# Substitutions in a minibinder against a Sphingomonas PemK-like toxin

The target was a PemK-like, MazF-like toxin of a type II toxin-antitoxin system from Sphingomonas.

Target sequence: MEDEILRGDVVSAAIGSGFGGKPRPFIAVQSDRYPTDRVILVGCTSVIDAQFPFRPVLLPLPTNGLELRCQVMIDIPVSSYRSKISRRIGRLNASELAEIDSALLIVLGFADV

Starting binder sequence: NREEIKKLLKKAIELLRKQYGDEEAEAQERIKSLEEMVEDNEEDEESVIEYLRIKIAILKLAQ

Backbone model:
Amino acid sequence: MEDEILRGDVVSAAIGSGFGGKPRPFIAVQSDRYPTDRVILVGCTSVIDAQFPFRPVLLPLPTNGLELRCQVMIDIPVSSYRSKISRRIGRLNASELAEIDSALLIVLGFADV
Amino acid sequence: NREEIKKLLKKAIELLRKQYGDEEAEAQERIKSLEEMVEDNEEDEESVIEYLRIKIAILKLAQ
Repeated sequence: MEDEILRGDVVSAAIGSGFGGKPRPFIAVQSDRYPTDRVILVGCTSVIDAQFPFRPVLLPLPTNGLELRCQVMIDIPVSSYRSKISRRIGRLNASELAEIDSALLIVLGFADV
Repeated sequence: NREEIKKLLKKAIELLRKQYGDEEAEAQERIKSLEEMVEDNEEDEESVIEYLRIKIAILKLAQ
């Protein structure tokens, strides 16, 4: 059985036309308290664009399973069935996840910035 | 203004060290990347200032 996908997991998934349909890394950001059929994810792109300063940058680390430096598209959250996730490739450490949390709060308008 | 950029960059570096570990390789790589972004965009000071202010806000909230 595949392990349950938990908040902060880095997963490989091929989600929709919005991401070209190729497998790419996503971060699970949905609370573990709500194990719904779909999970809220944010995608990673290897295109580092300074015009999106609100997007955190992640480094490739053995623990997170990323192969390249990427921007996390926290401004384009997606909902995907858990069955469409190919595999878990890693997990964010606490410092990485805290930065993602802060960026989400700011982009979603919960913080004054 | 070059003085404001220097001030903001110092603050962002301080926050990166706190967030990712003062002596950790991850913190140093992130600092180097930030310094390169500022240097690569130095001709557009308003954009650099905005970029740094937003990064600072995110890092402060994460602390």

All structures and binding effects reported here were computed, and none was measured.

## 1. Mutant S47K

The S47K mutant was predicted to bind the target more tightly than the starting design. Ser47, in binder helix 3, had made no steady contact, whereas lysine packed against target Ala50, probably helped by its longer hydrocarbon chain. Binder Glu36 also gained a salt bridge to target Arg69. This mutant became the template.

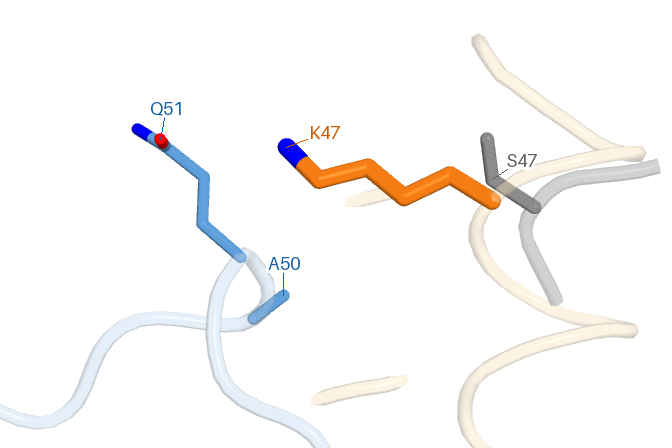
S47K beside target Ala50 and Gln51, with the old side chain in gray, the new one in orange and target residues in blue. Each close-up shows one of several predicted models, with close polar atoms joined by dashes; the text follows the consensus of the predictions, so the two can differ.

## 2. Mutant R30E

The R30E substitution severely compromised predicted affinity. Arg30, in binder helix 2, had donated a hydrogen bond to the backbone of target Val57, packed against Leu59 and formed a salt bridge with Glu96. The mutant could not be placed reliably on the target. Glutamate cannot donate that hydrogen bond and would probably be repelled by the acidic residues nearby. The template was kept.

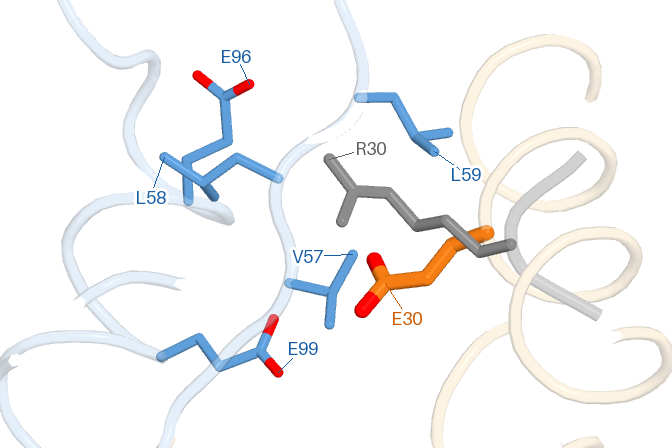
R30E with target Val57, Leu59, Glu96 and Glu99.

## 3. Mutant M37F

Mutant M37F showed a loss in computed affinity. Met37, in binder helix 2, had rested against target Ile48 and Ala50, but phenylalanine reached only Ala50. The salt bridge from binder Glu36 to target Arg69 also disappeared. The rigid ring may have been too bulky beside this target loop, and it was not adopted.

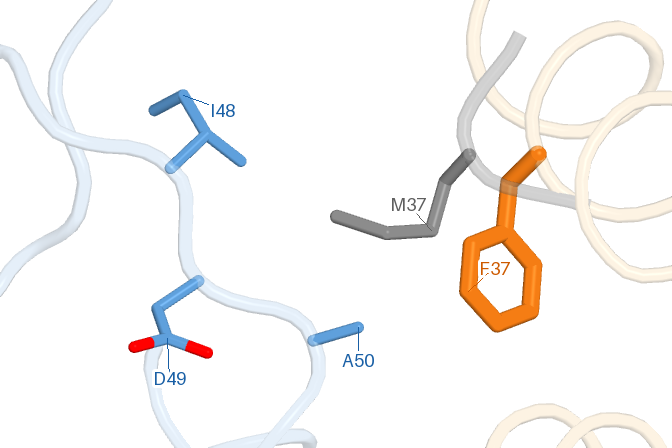
M37F beside target Ile48, Asp49 and Ala50.

## 4. Mutant R30K

For R30K, the prediction was a probable improvement in binding. Like arginine, lysine at binder position 30 bonded to the backbone of target Val57 and packed against Leu59, but its salt bridge went to Glu99 instead of Glu96. Binder Glu26 gained packing against target Leu61 and a hydrogen bond to Asn93, while binder Gln19 stopped packing against target Ser95. The slimmer cation may have let helix 2 settle more favorably. Lys30 was carried forward.

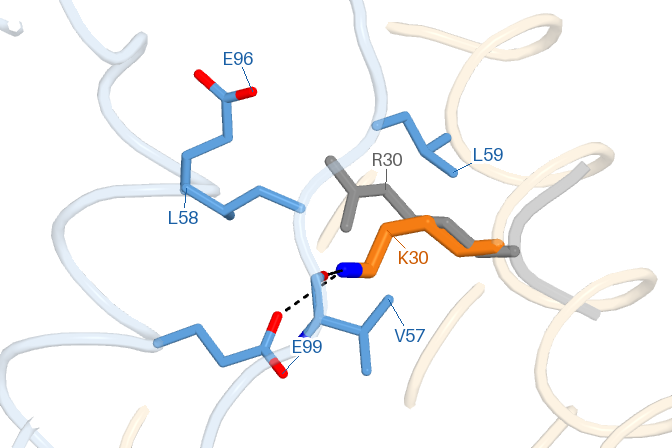
R30K with target Val57, Leu59, Glu96 and Glu99.

## 5. Mutant E26K

According to the prediction, E26K made the binder much worse at holding the target. Glu26, in binder helix 2, had packed against target Leu61 and Glu96 and hydrogen-bonded to Asn93. Although lysine might have been expected to relieve the like-charge pairing with Glu96, no dependable model of the complex emerged. Glutamate's fit against Asn93 may have mattered more than that repulsion. The template was unchanged.

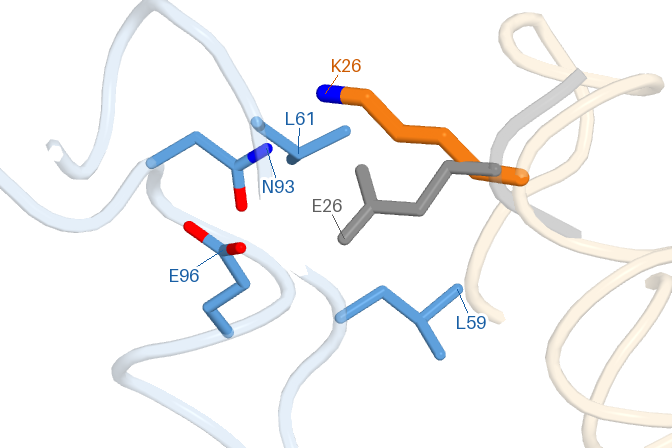
E26K among target Leu59, Leu61, Asn93 and Glu96.

## 6. Mutant Y51I

Y51I gave a far looser predicted binder than the template. Tyr51, in binder helix 3, had lain against target Ala50 and Pro53, whereas isoleucine touched only Pro53. Binder Met37 also lost contact with target Ala50, although binder Gln19 regained its packing against target Ser95. The loop around Pro53 appeared sensitive to side-chain shape, with branched isoleucine a poor stand-in for tyrosine's flat ring. Tyr51 was retained.

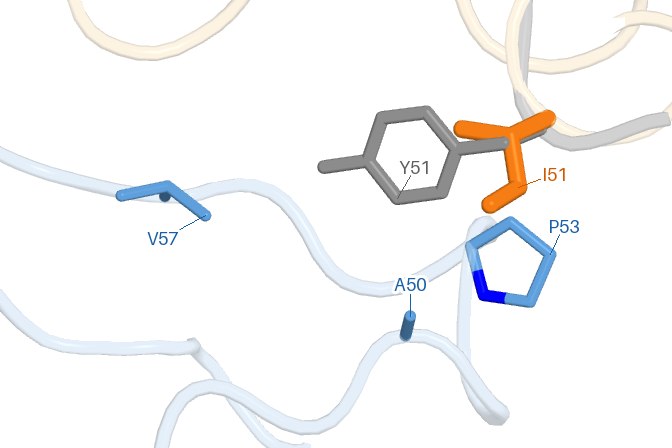
Y51I with target Ala50, Pro53 and Val57.

## 7. Mutant Q19H/L61S

Together, Q19H and L61S spared predicted affinity. In binder helix 1, His19 kept the hydrogen bonding of Gln19 to target Ser95 and added packing there. In helix 3, Ser61 exchanged leucine's packing against target Ser102, Leu105 and Ile106 for a hydrogen bond to Ser102. The binder's backbone bond to Ser102 moved from Ala62 to Ile58. Gains may have offset losses, but the substitutions were not separated, and neither was adopted.

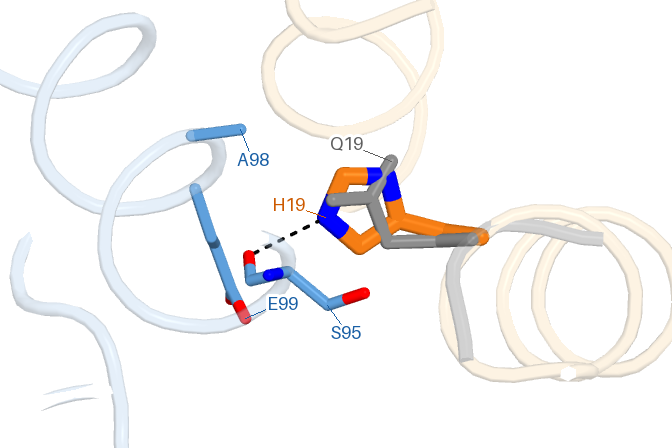
Q19H near target Ser95, Ala98 and Glu99.

## 8. Mutant K30S/Y51F

The double mutant K30S/Y51F showed a large loss in computed affinity. Its position on the target was uncertain, so no new contacts could be assigned. Serine is uncharged and probably too short to replace binder Lys30 against target Val57, Leu59 and Glu99. Phenylalanine lacks the hydroxyl of binder Tyr51, which had packed against target Ala50 and Pro53. Either change could have been responsible, and both were discarded.

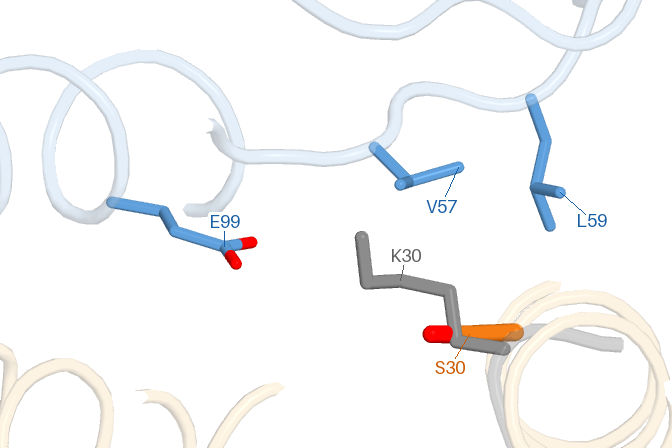
K30S with target Val57, Leu59 and Glu99.

## 9. Mutant S33V

S33V was modelled as a probable improvement in binding. Serine and valine at this position in binder helix 2 both packed against target Arg69, so the contacts alone did not explain the gain. A compact nonpolar group may have better suited the hydrocarbon portion of the arginine. Val33 entered the template.

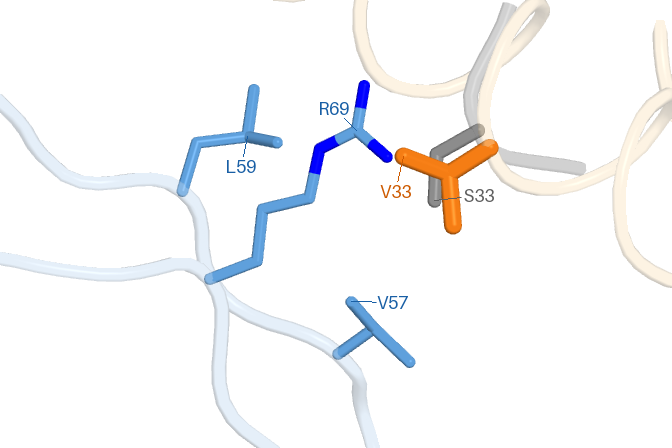
S33V with target Val57, Leu59 and Arg69.

## 10. Mutant Q19H/L61T

According to the prediction, Q19H with L61T left the binder no better or worse at holding the target. Binder His19 reproduced glutamine's contacts with target Ser95. Binder Thr61 still packed against target Ser102 but no longer reached Leu105 or Ile106, and binder Ala62 lost contact with target Ala98. As with L61S, this suggested that leucine's hydrophobic contacts were dispensable, at least alongside His19. The template was kept.

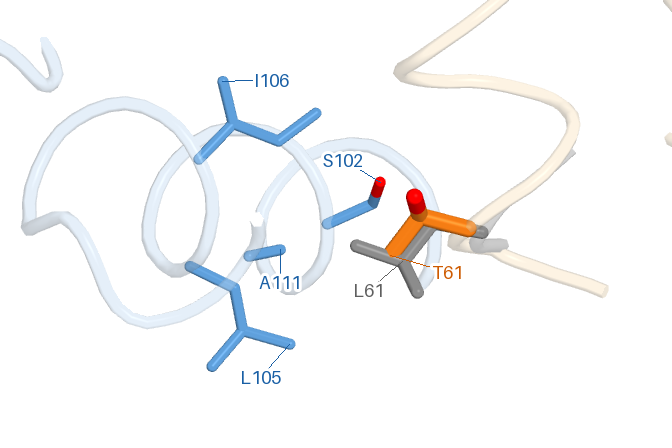
L61T facing target Ser102, Leu105, Ile106 and Ala111.

## 11. Mutant K55Q

The K55Q mutant was predicted to bind about as tightly as the template. Lys55, in binder helix 3, had hydrogen-bonded to the backbone of target Pro53 and Arg55 and packed against Pro53. Glutamine kept only the bond to Pro53, while binder Lys47 regained packing against target Ala50. A neutral hydrogen-bond donor seemed sufficient but offered no advantage, so Lys55 remained.

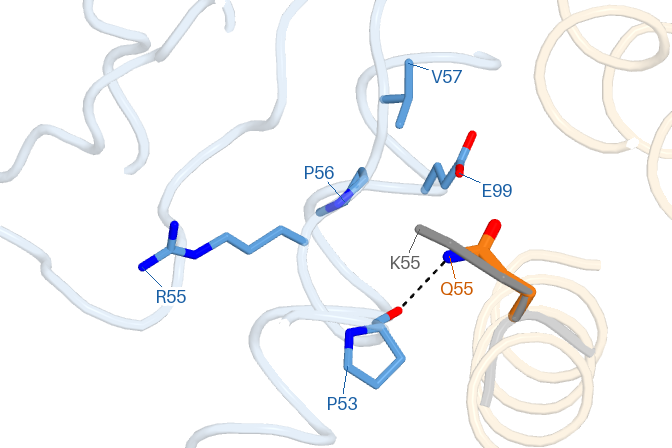
K55Q alongside target Pro53, Arg55 and Val57.

## 12. Mutant V33Y

The V33Y substitution sharply reduced predicted affinity. Tyrosine at binder position 33 kept valine's contact with target Arg69 and also reached Val57, but binder Met37 lost its packing against target Ile48 and Ala50. The large ring may have crowded the site and shifted helix 2, outweighing the added contact. Val33 was retained.

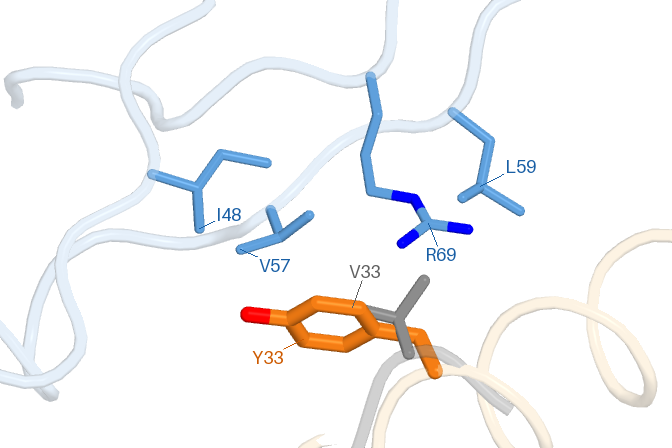
V33Y among target Ile48, Val57, Leu59 and Arg69.

## 13. Mutant Q19N/M37V

Mutant Q19N/M37V showed a gain in computed affinity. Binder Asn19 kept the hydrogen bond from its own backbone to target Ser95, but lost glutamine's packing there and its bond to the Ser95 backbone. Binder Val37 only grazed target Ile48 and Ala50, against which methionine had packed. These diminished contacts did not explain the gain, and this mutant alone could not assign it to either substitution. Both were carried forward.

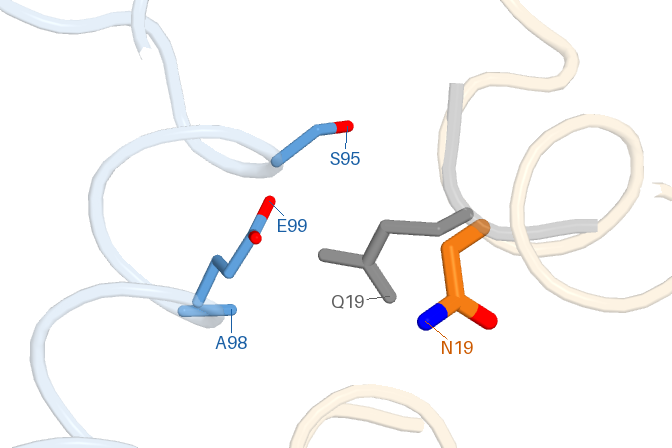
Q19N near target Ser95, Ala98 and Glu99.

## 14. Mutant K55Q in the Asn19/Val37 template

In the updated template, K55Q was predicted to make little difference to binding. Binder Gln55 again kept lysine's hydrogen bond to the backbone of target Pro53 and lost the bond to Arg55. The repeated result suggested that neither the positive charge nor the Arg55 bond contributed much. The template was unchanged.

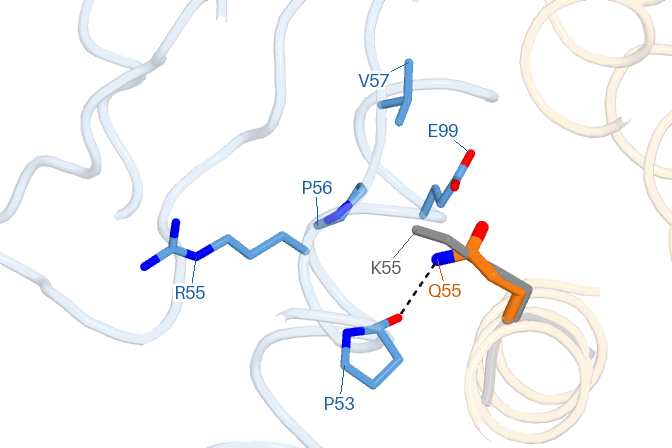
K55Q with target Pro53, Arg55 and Glu99.

## 15. Mutant Y51W/I54G

According to the prediction, Y51W with I54G made the binder much worse at holding the target. Binder Trp51 kept tyrosine's contacts with target Ala50 and Pro53, but binder Gly54 scarcely met target Pro53 and Phe54, against which isoleucine had packed. Binder Lys55 lost its bond to the Pro53 backbone, and binder Ile58 traded contact with target Ile106 for Glu99. Glycine may have left a cavity and loosened helix 3, although its effect was not isolated. Neither substitution was adopted.

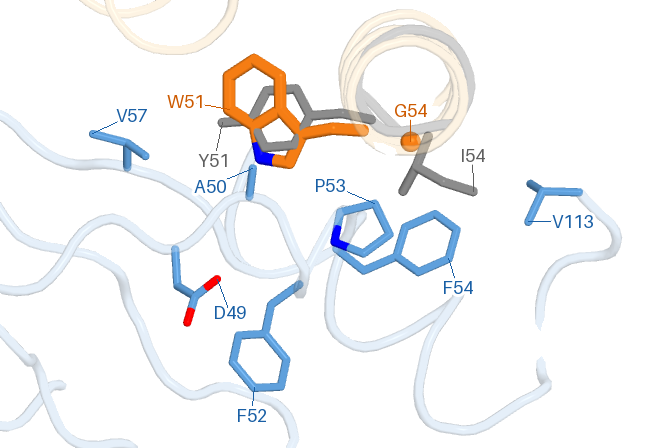
Y51W and I54G with target Ala50, Pro53, Phe54 and Val113.

## 16. Mutant Y51W

Y51W alone produced a far looser predicted binder than the template. Tryptophan at binder position 51 packed against target Ala50 and Pro53 just as tyrosine had, so the contacts did not account for the loss. Together with Y51I, the result suggested a preference for tyrosine's particular size and shape. It also meant that the preceding loss could not be attributed to Gly54. Tyr51 was kept.

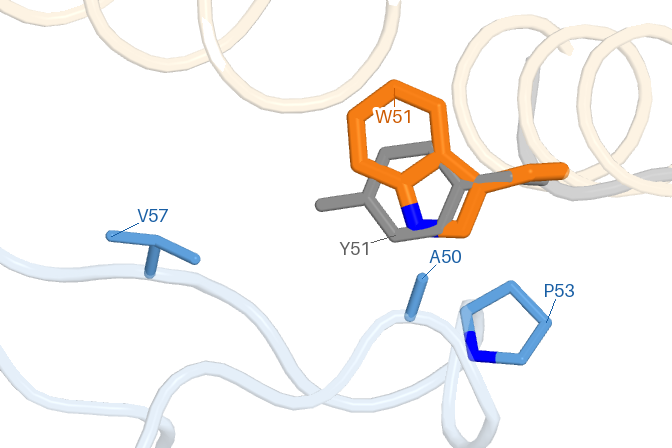
Y51W with target Ala50, Pro53 and Val57.

## 17. Mutant N19Q

The N19Q reversion compromised predicted affinity. Binder Gln19 kept asparagine's main-chain bond to target Ser95 and restored the hydrogen bond to the Ser95 backbone, yet that added contact brought no benefit. The comparison indicated that Asn19 itself was favorable in the presence of Val37, perhaps because the shorter amide fitted more easily against the target helix. Asn19 was retained.

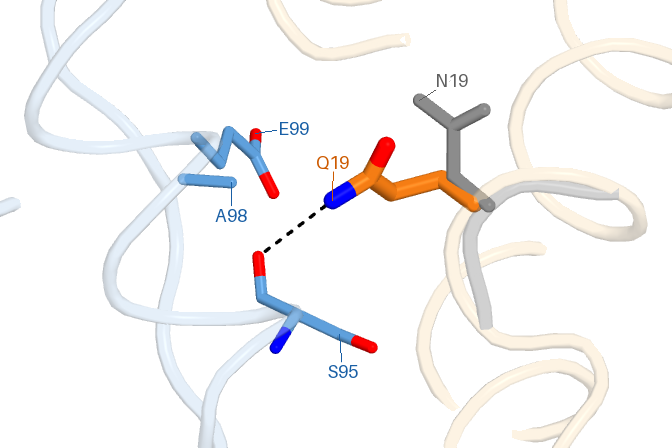
N19Q near target Ser95, Ala98 and Glu99.

## 18. Mutant E26D

Mutant E26D showed a loss in computed affinity. Binder Asp26 still packed against target Leu61, but lost glutamate's hydrogen bond to Asn93 and its packing against Glu96. The shorter acid apparently could not reach Asn93 while still bearing the cost of a like charge near Glu96. Glu26 was kept.

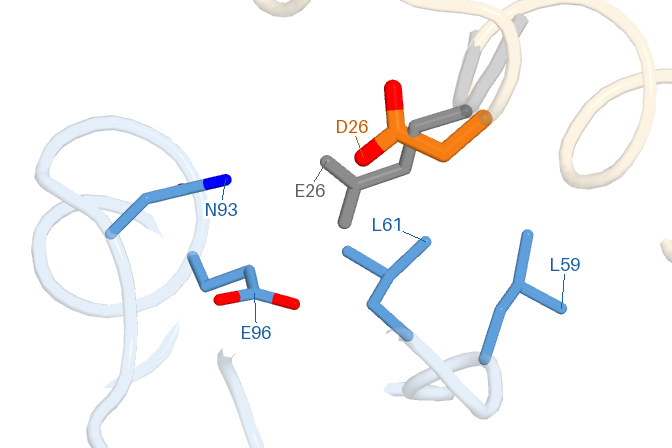
E26D among target Leu59, Leu61, Asn93 and Glu96.

## Final design and preferences of the target

The best design was the template established by mutant 13, carrying Q19N, R30K, S33V, M37V and S47K. It was predicted to bind far better than the starting design, and its interface was modelled with confidence.

Final binder sequence: NREEIKKLLKKAIELLRKNYGDEEAEAQEKIKVLEEVVEDNEEDEEKVIEYLRIKIAILKLAQ

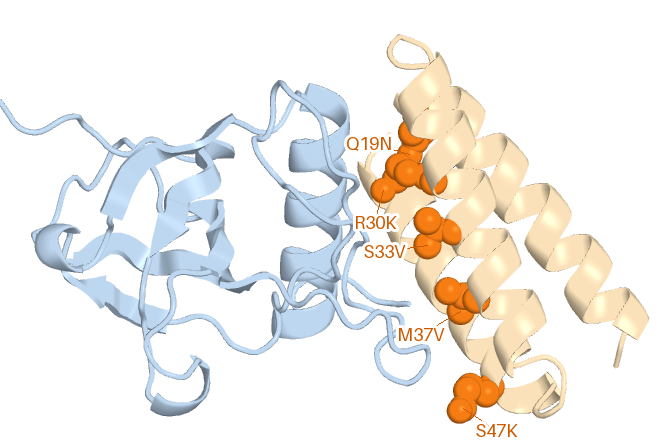
The final complex, with the target in pale blue, the binder in pale orange and side chains that differ from the starting design as orange spheres.

In binder helix 2, the predictions favored a long cationic donor at position 30, lysine more than arginine, to reach the backbone of target Val57 and pair with Glu99. Position 26 was best served by glutamate, which reached target Asn93. Valine suited position 33 against target Arg69, which also paired with binder Glu36, and valine was accommodated at position 37. In helix 1, asparagine was preferred to glutamine at position 19, beside target Ser95.

In binder helix 3, the predictions favored lysine at position 47 against target Ala50 and tyrosine at position 51 against Ala50 and Pro53. Binder Ile54 and Ile58 provided nonpolar cover for target Pro53, Phe54, Ala103 and Ile106, and binder Tyr20 in helix 1 engaged target Ser95, Glu96 and Glu99, although these positions were never varied alone. Binder position 55 accepted lysine or glutamine, and position 61 accepted small polar residues alongside His19.

The predictions argued against charge reversal at binder positions 26 and 30, a shorter acid at 26, aromatic bulk at 33 and 37, and isoleucine or tryptophan at 51. Overall, they favored side chains of suitable length, shape and charge over those that merely added contacts.